A protein surface rich in arginine poses a chemical problem: a binder must accommodate charges that are comfortable in water while also covering the nonpolar groups between them. The site on this target, a bacterial FCD domain-containing protein, was such a surface, with arginines scattered among leucines and phenylalanines on several helices and a loop.

Target sequence: MPTPFESAQLNLQLFDLRRENVLREARHWFLFEFNPETFDELVNVIRSERNAAFRMVVGYWDMAASLVITGAIDGDAFRAAHGEIFGTFSKIHPFLAQFRTAVNEPEFCKHMEAVVLAAPDAEGILSRRREALRAAAKSRLTERRSSPAN

Starting minibinder, 86 residues: GFENFKEEDYKEDFDKIINSPNLEEYAENLLDFLEKNGFDFSKLKKKGLDDDDLDDIVLDVYFAGASGFFEVLKFTLEYYKRKQQQ

Folding the sequences together gives this model.
């Protein structure tokens, strides 16, 4: 088991890493603009210029979750510090079984899935996050604050 | 400004934010709360805090849920204040 200090240090590094400008842009696109309603819509994104952003976001969260799976970070502390993983996974979850089958990759997102589904009421959380993000405007959440004329 | 948050002093504001009908109103109610309690967006924007930073503050707090609201809010605001001083 890692010490509480080592686990906290990794959590802080993960927090800081996802604020790197390129990954931040990909995360914001993923959360606010990537809203597949069908499996075909998901596949269209993967075939588009957005594939790199999709891979960066999923890769980041699956790597972060792998640190929980290997025991480097406490799972409860991870979910408390990185709740965004639920928003991210909520957009993939409805299509995950189809995607794994279609690309013959049964382990796609396995770490992220394991960490998210270990949470109490995971399916309820995922449903609510997906609905909230889908309903949100495709513009910035804080757009009103960015425009003093409003 | 945020060092002395006491959850019992903010129950009505907290309830308003948590019960927001959508994410956009959640964001507006959270930012109104911060401004009411001393967070000067105009001043911080002059020091380089941008709209992506504000979106991340909202996202961090939103995804923390009701149980993590005050702890994550305090943490993320301190993070961005430190980043602006570097």
């Amino acid at each position: 088991m890692p010490t509480p200090f080592e686990s906290a240090q990794l959590n802080l590094q993960l927090f800081d890493l996802r604020r790197e400008n390129v990954l931040r842009e990909a995360r914001h696109w993923f959360l606010f603009e990537f809203n597949p309603e069908t499996f075909d819509e998901l596949v269209n994104v993967i075939r588009s210029e957005r594939n790199a952003a999709f891979r960066m976001v999923v890769g980041y969260w699956d790597m972060a979750a792998s640190l929980v799976i290997t025991g480097a970070i406490d799972g409860d502390a991870f979910r408390a510090a990185h709740g965004e993983i639920f928003g991210t996974f909520s957009k993939i979850h409805p299509f995950l079984a189809q995607f794994r089958t279609a690309v013959n990759e049964p382990e796609f997102c396995k770490h992220m899935e394991a960490v998210v589904l270990a949470a109490p009421d995971a399916e309820g959380i995922l449903s609510r996050r997906r609905e909230a993000l889908r309903a949100a405007a495709k513009s910035r959440l804080t757009e009103r604050r960015s425009s003093p004329a409003n | 400004g945020f060092e002395n948050f006491k959850e019992e002093d903010y129950k009505e504001d907290f309830d308003k934010i948590i019960n927001s009908p959508n994410l956009e109103e959640y964001a507006e109610n959270l930012l109104d709360f911060l401004e009411k309690n001393g967070f000067d967006f105009s001043k911080l924007k002059k020091k380089g805090l941008d709209d992506d930073d504000l979106d991340d503050i909202v996202l961090d707090v939103y995804f923390a849920g009701a149980s993590g609201f005050f702890e994550v809010l305090k943490f993320t605001l301190e993070y961005y204040k430190r980043k602006q001083q570097q």

All structures and effects on binding described here came from prediction, not from laboratory measurement. Each trial made one or two replacements in the best design so far, called the reference, which at first was the starting minibinder.

## Trial 1: A27D

On this prediction, A27D would weaken binding. In helix 2 of the binder, A27 had rested against target L141. The aspartate gave up that contact and formed a salt bridge with target R145. A small nonpolar group beside the leucine was probably worth more than another charge near an arginine already served by binder E28, D32 and E35. Alanine was kept.

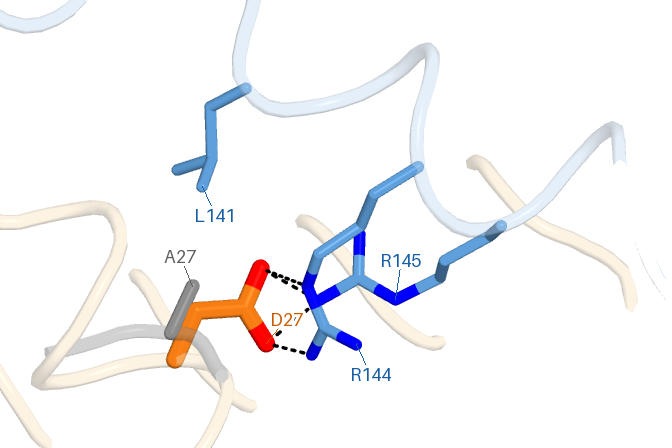
A27D, with the old side chain in gray, the new one in orange, and target L141, R144 and R145 in blue. Only one of the repeated predictions is pictured each time, with dashes for its possible hydrogen bonds; some don't hold up in repeat predictions, and the text doesn't count them.

## Trial 2: L31K

Computed against the reference, L31K was negative for binding. The binder's L31, also in helix 2, had lain against target T142 and R145, whereas lysine found no lasting partner. Leucine can cover the hydrocarbon portions of threonine and arginine, while lysine brings a positive charge that R145 may have repelled. The replacement was discarded.

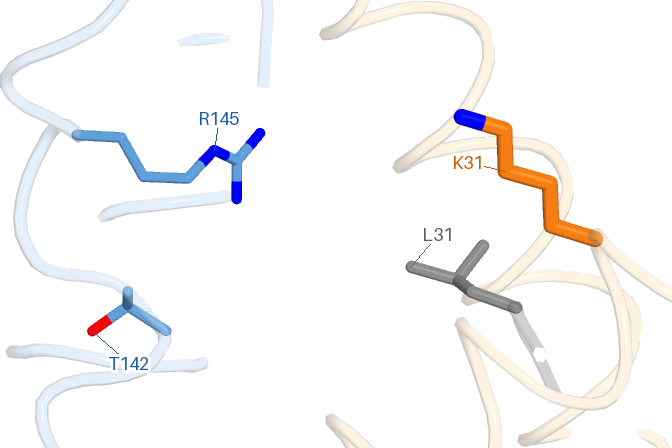
Binder replacement L31K beside target T142 and R145.

## Trial 3: Y79R

In the Y79R variant, predicted recognition of the target was poorer. Y79, in binder helix 5, had contacted target F15 and R19 and hydrogen-bonded to D16. Arginine kept these neighbors and made a salt bridge with D16, but it also placed a positive charge close to R19. That repulsion, or the loss of the aromatic ring, apparently outweighed both this bridge and a new one between binder D56 and target R19. Tyrosine stayed.

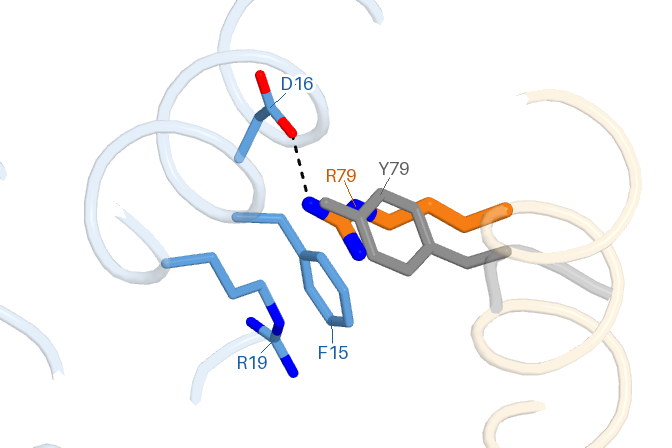
Y79R among target F15, D16 and R19.

## Trial 4: L23F and D52Q

Together, L23F and D52Q were predicted to make binding much weaker. Binder L23 in helix 2 had touched target A136 and L141, while binder D52 in helix 4 had lain against target R24 and H28 and paired with R140. The variant could not be placed reliably on the target, so its contacts were unknown. Either crowding by the larger ring or loss of the negative charge could have contributed, and neither replacement was kept.

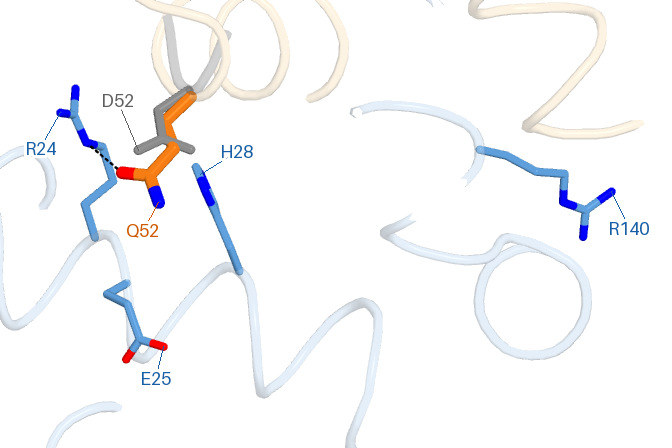
D52Q with target R24, H28 and R140.

## Trial 5: D56Y

Relative to the reference, the computed effect of D56Y on binding was strongly negative. From binder helix 4, D56 had formed salt bridges with target R24 and R27 and a hydrogen bond with H28. No dependable arrangement of the complex emerged with tyrosine. A bulky, neutral ring was presumably a poor substitute for a compact carboxylate among these arginines, and aspartate remained.

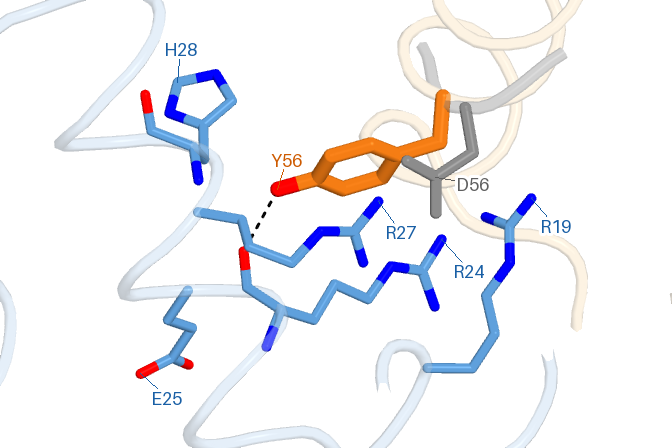
D56Y near target R24, R27 and H28.

## Trial 6: D60E and Y80F

With D60E and Y80F, modelled recognition was poorer. Binder D60 in helix 4 had touched target F15 and paired with R19, close to the like charge of target E84. Binder Y80 in helix 5 had hydrogen-bonded to the same arginine. The variant's position was uncertain. Lengthening the acid and removing the tyrosine hydroxyl might each have disturbed the contacts around R19, but their effects could not be separated. Both were dropped.

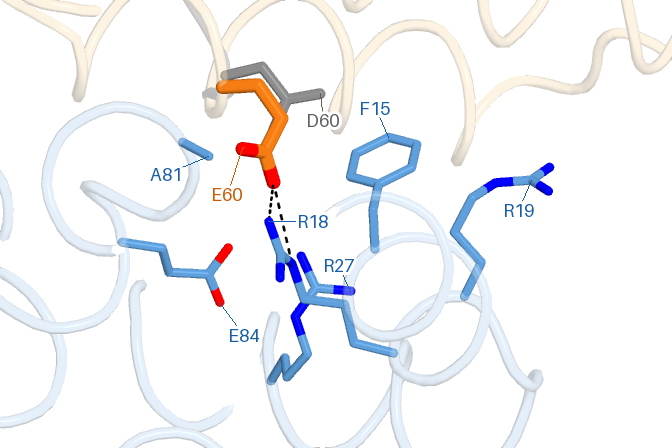
D60E with target F15, R18, R19 and E84.

## Trial 7: L59F

The prediction for L59F was weaker binding. L59, in binder helix 4, had nestled against a hydrophobic patch formed by target L31, F32 and L141. Phenylalanine is also hydrophobic, yet it yielded no trustworthy model of the complex. This suggested that shape mattered here, with a branched leucine fitting where a larger, flat ring did not. The reference was unchanged.

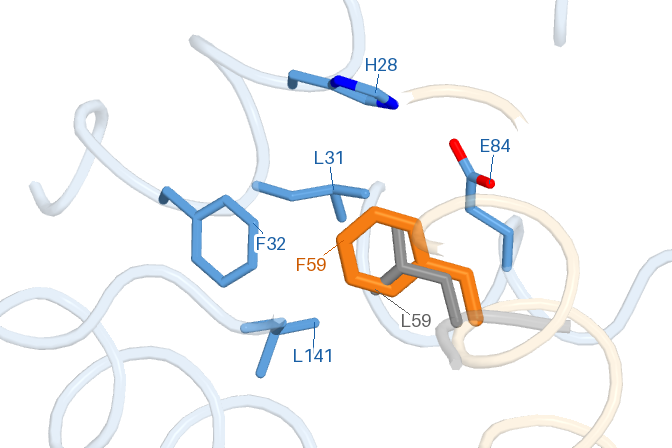
L59F beside target L31, F32 and L141.

## Trial 8: D52S and Y79S

Compared with the reference, D52S with Y79S was computed to be unfavorable for binding. Binder S52 still touched target R24 but lost the contact with H28 and the salt bridge to R140. Binder S79 only grazed target D16 and no longer reached F15 or R19. New contacts elsewhere, from binder D51 to target S146 and from binder T76 and Y80 to target R19, seemingly did not compensate for the shorter side chains. Neither serine was retained.

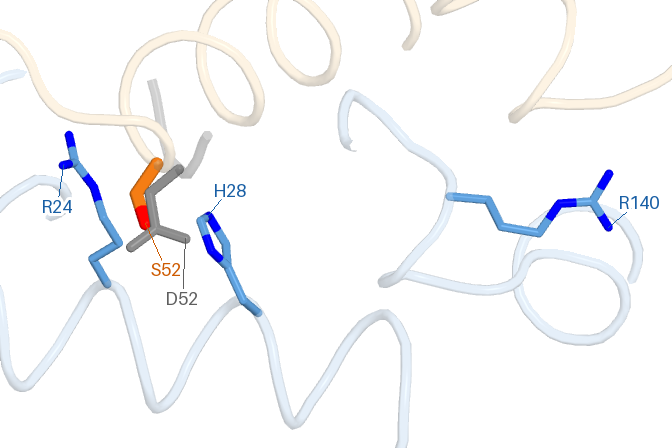
D52S with target R24, H28 and R140.

## Trial 9: V72M

In the V72M variant, predicted recognition of the target was better. V72, in binder helix 5, had only brushed target A80, whereas methionine settled against target A81. Valine branches close to the backbone and has little reach, so the longer, flexible methionine probably filled nonpolar space that valine had left open. This variant became the reference.

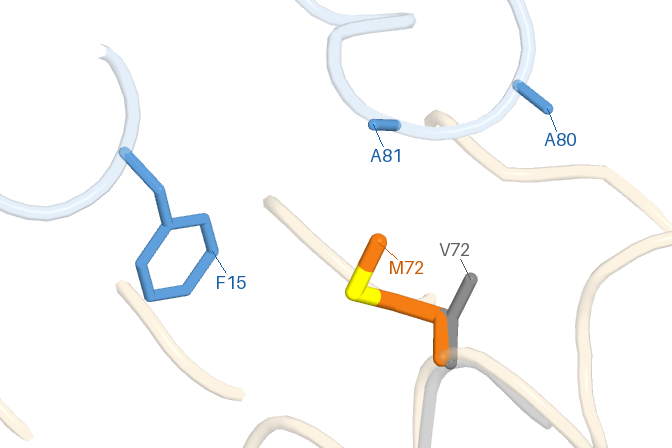
V72M near target F15, A80 and A81.

## Trial 10: F41V and M72V

On this prediction, F41V with M72V would make binding much weaker. Binder position 72 returned to glancing contact with target A80 and A81, while position 41 in helix 3 had no persistent target contact in either form. The binder shifted: its D50 lost the salt bridge to target R24, its E24 parted from S139 and its D52 from H28, although its D52 and D56 gained bridges to target R24 and R19, respectively.

The reversal undid the preceding gain, and the size of the loss suggested a further cost from F41V, perhaps through the binder's internal packing. The reference kept F41 and M72.

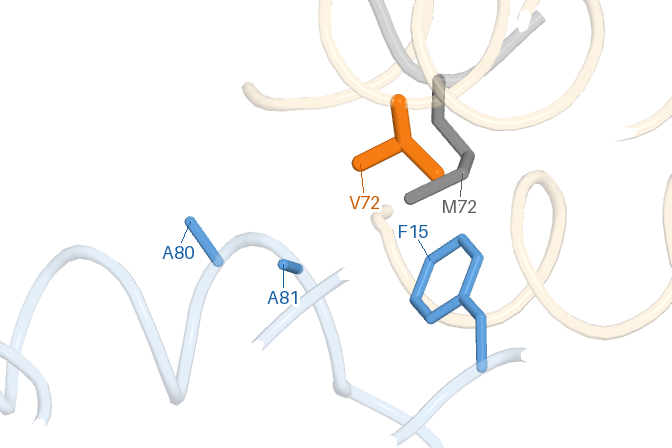
M72V near target F15, A80 and A81.

## Trial 11: L59S and Y79N

Computed against the reference, L59S with Y79N was strongly negative for binding. Binder L59 had covered target L31 and F32, and binder Y79 had engaged target F15, D16 and R19. The variant had no well-defined placement. Both replacements put small polar groups where larger side chains had met nonpolar surface, a plausible cause of the loss, though the share of each was unknown. The pair was rejected.

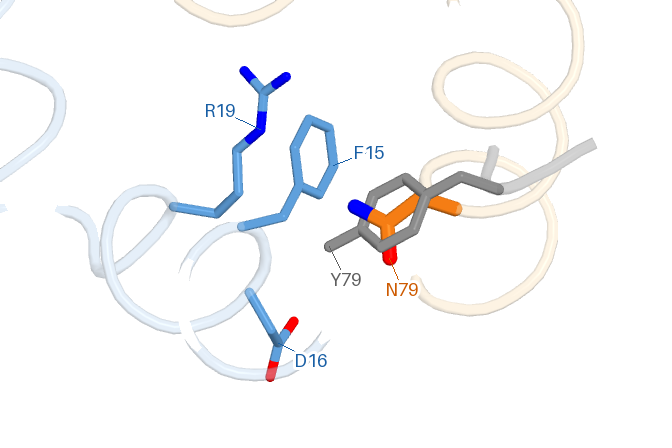
Y79N among target F15, D16 and R19.

## Trial 12: F75E and Y80F

With F75E and Y80F, both in binder helix 5, predicted recognition was far poorer. F75 had rested on target L12 and F15, and Y80 had hydrogen-bonded to target R19. The new contacts could not be assigned with confidence. A carboxylate is costly to bury against hydrocarbon, and phenylalanine lacks a hydroxyl for hydrogen bonding, so either change may have hurt. Neither was carried forward.

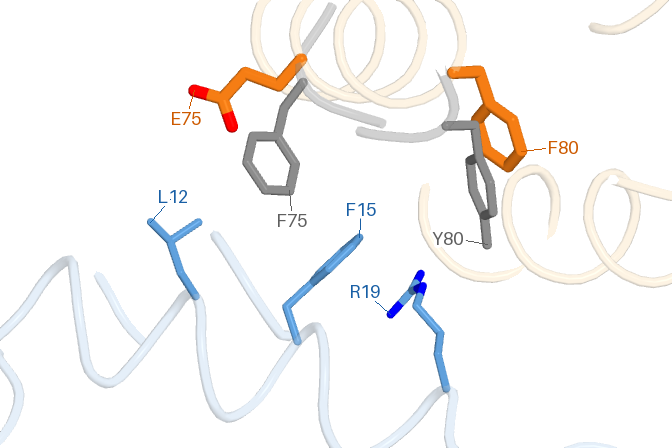
F75E and Y80F with target L12, F15 and R19, the variant superimposed on the earlier design's pose.

## Trial 13: L59Y and F63T

L59Y and F63T together were expected to weaken binding greatly. These positions lay a turn apart on binder helix 4. L59 had met target L31 and F32, while F63 had spread across target L31, G83, E84, G87, R129 and L133. No reliable binding geometry was found for the variant. Glycines let a ring lie close to a helix, and threonine probably could not cover that surface, while tyrosine may have fitted poorly at 59, as phenylalanine seemed to. The reference stood.

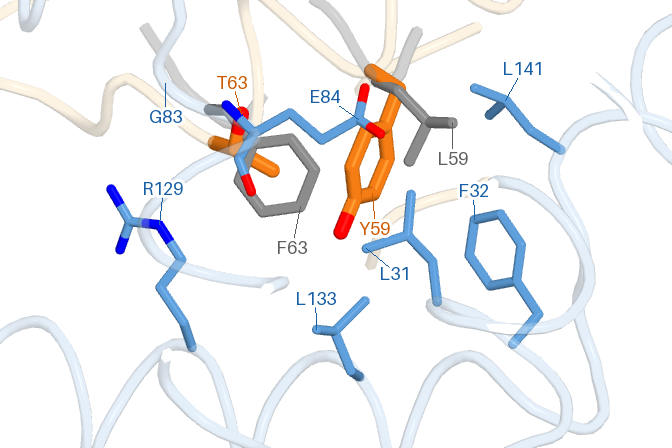
F63T and L59Y with target L31, F32, G83, E84, R129 and L133.

## Trial 14: D60Y and F75Y

Set against the reference, D60Y with F75Y had a large negative effect on computed binding. Binder D60 had touched target F15 and, in this reference, paired with both R18 and R19. Binder F75 had contacted target L12 and F15. How the variant would sit was unresolved. Removing the acid forfeited its salt bridges, and a hydroxyl at 75 may have been unwelcome on a nonpolar patch. Both replacements were set aside.

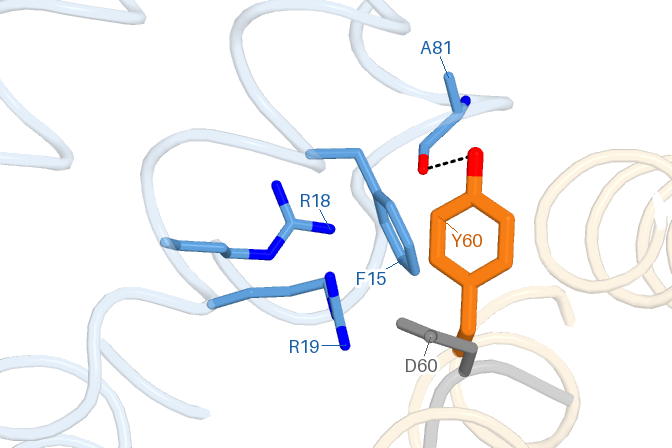
D60Y beside target F15, R18, R19 and A81.

## Trial 15: E24R and D53S

In the variant carrying E24R and D53S, modelled recognition was much poorer. Binder E24 in helix 2 had touched target A136 and hydrogen-bonded to S139, while binder D53 in helix 4 had formed a salt bridge with target R24. The prediction gave no credible placement. Together the replacements made the binder less negative, which probably reduced its attraction to this arginine-rich site. Both acids were kept.

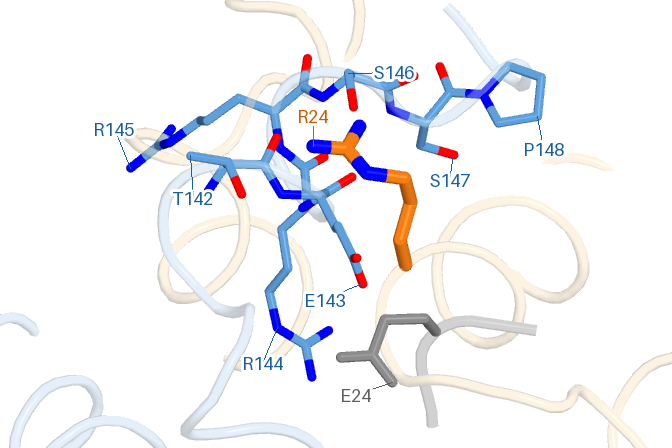
E24R with target T142 through P148, the variant superimposed on the earlier design's pose.

## Trial 16: K45L and L59Q

On this prediction, K45L with L59Q would make binding far weaker. K45, in binder helix 3, had no consistent target contact in the reference, whereas binder L59 lay against target L31 and F32. The variant's interface remained undetermined. A polar amide would be expected to suit that patch poorly, in keeping with the other losses involving position 59, but an effect of K45L could not be excluded. Neither was adopted.

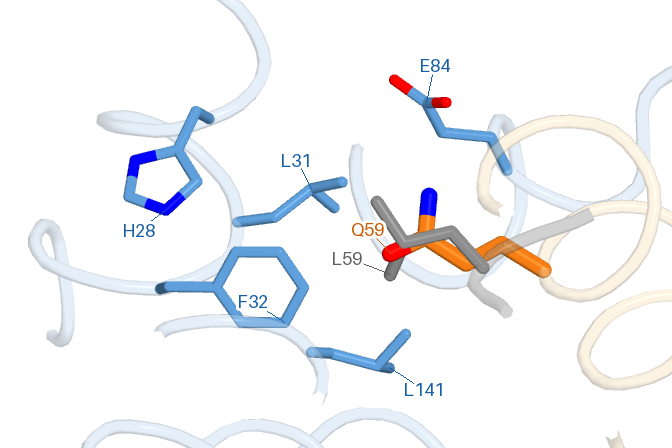
L59Q beside target L31, F32 and L141.

## Trial 17: D52E and Y62W

Computed against the reference, D52E with Y62W was positive for binding. Both lay in binder helix 4. In the reference, D52 had rested against target R24 and H28. Glutamate, one methylene longer, kept those contacts and formed salt bridges with target R24 and R140. Y62 had touched only target R129, whereas tryptophan extended over R129, A132 and L133 and made a backbone hydrogen bond with R129.

Nearby, binder F63 gained a backbone hydrogen bond with target R129 and lost contact with L133, and binder D56 lost its bridge to target R24. The longer acid and the broader ring were both plausible sources of the gain, but neither was tested alone. Both joined M72 in the new reference.

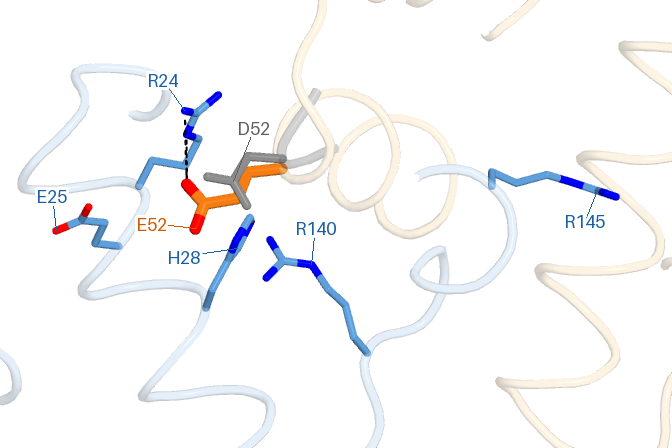
D52E with target R24, H28, R140 and R145.

## Trial 18: S67K and Y80F

With S67K and Y80F, predicted recognition of the target was far poorer. Position 67, in binder helix 5, made no sustained target contact as serine or lysine, while F80 lost the hydrogen bond that tyrosine had made with target R19. The binder moved, bringing its D53 to target R19 and its D56 to target F15, but separating its A27 from target L141 and its L31 from target T142 and R145. The local contacts did not readily explain so broad a change. Every variant containing Y80F had fared worse, but always with a second replacement, so its own cost remained uncertain. The pair was discarded.

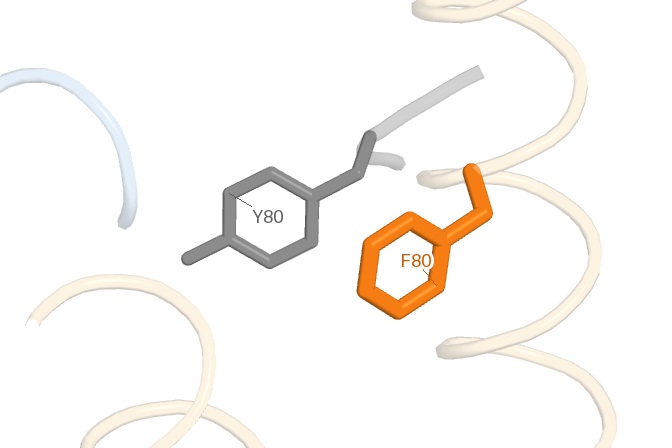
Y80F, with the earlier binder superimposed on the new pose and no target residue near enough to be drawn.

## The resulting design

The best design was that of trial 17, which carried D52E, Y62W and V72M. It was predicted to bind far better than the starting minibinder, and its interface was modelled with confidence.

Final sequence: GFENFKEEDYKEDFDKIINSPNLEEYAENLLDFLEKNGFDFSKLKKKGLDDEDLDDIVLDVWFAGASGFFEMLKFTLEYYKRKQQQ

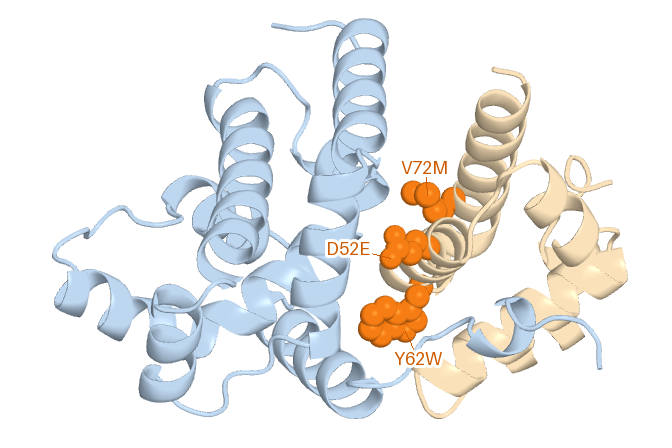
The whole final complex, with the target in pale blue, the binder in pale orange, and the side chains from D52E, Y62W and V72M as orange spheres.

The predictions favored a binder that met the target's arginines with acids and its nonpolar patches with closely fitted side chains. Helix 4 and the loop before it carried much of the interface. Binder D50, E52 and D53 paired with target R24, binder E52 and D55 with target R140, binder D56 with target R27, and binder D60 with target R18 and R19. Along the same helix, the favored residues were leucine at 59 against target L31, F32 and L141, and large aromatics at 62 and 63 around target R129, although the preferences for W62 and E52 were established only as a pair.

On one flank, binder helix 2 offered nonpolar L23, A27 and L31 to target A136, L141 and T142, and acidic E28, D32 and E35 to target R145. On the other, binder helix 5 did best with a long nonpolar side chain at 72, phenylalanine at 75 against target L12 and F15, and tyrosines at 79 and 80 to hydrogen-bond with target D16 and R19.

The predictions disfavored a charge in place of binder A27, L31 or Y79, even where it created a salt bridge, and an aromatic ring in place of binder D56 or L59. With less certainty, because the replacements came in pairs, they also argued against removing interface acids, making hydrophobic contacts polar, dropping the hydroxyl of binder Y80, and shrinking binder F41 merely because it lay outside the interface.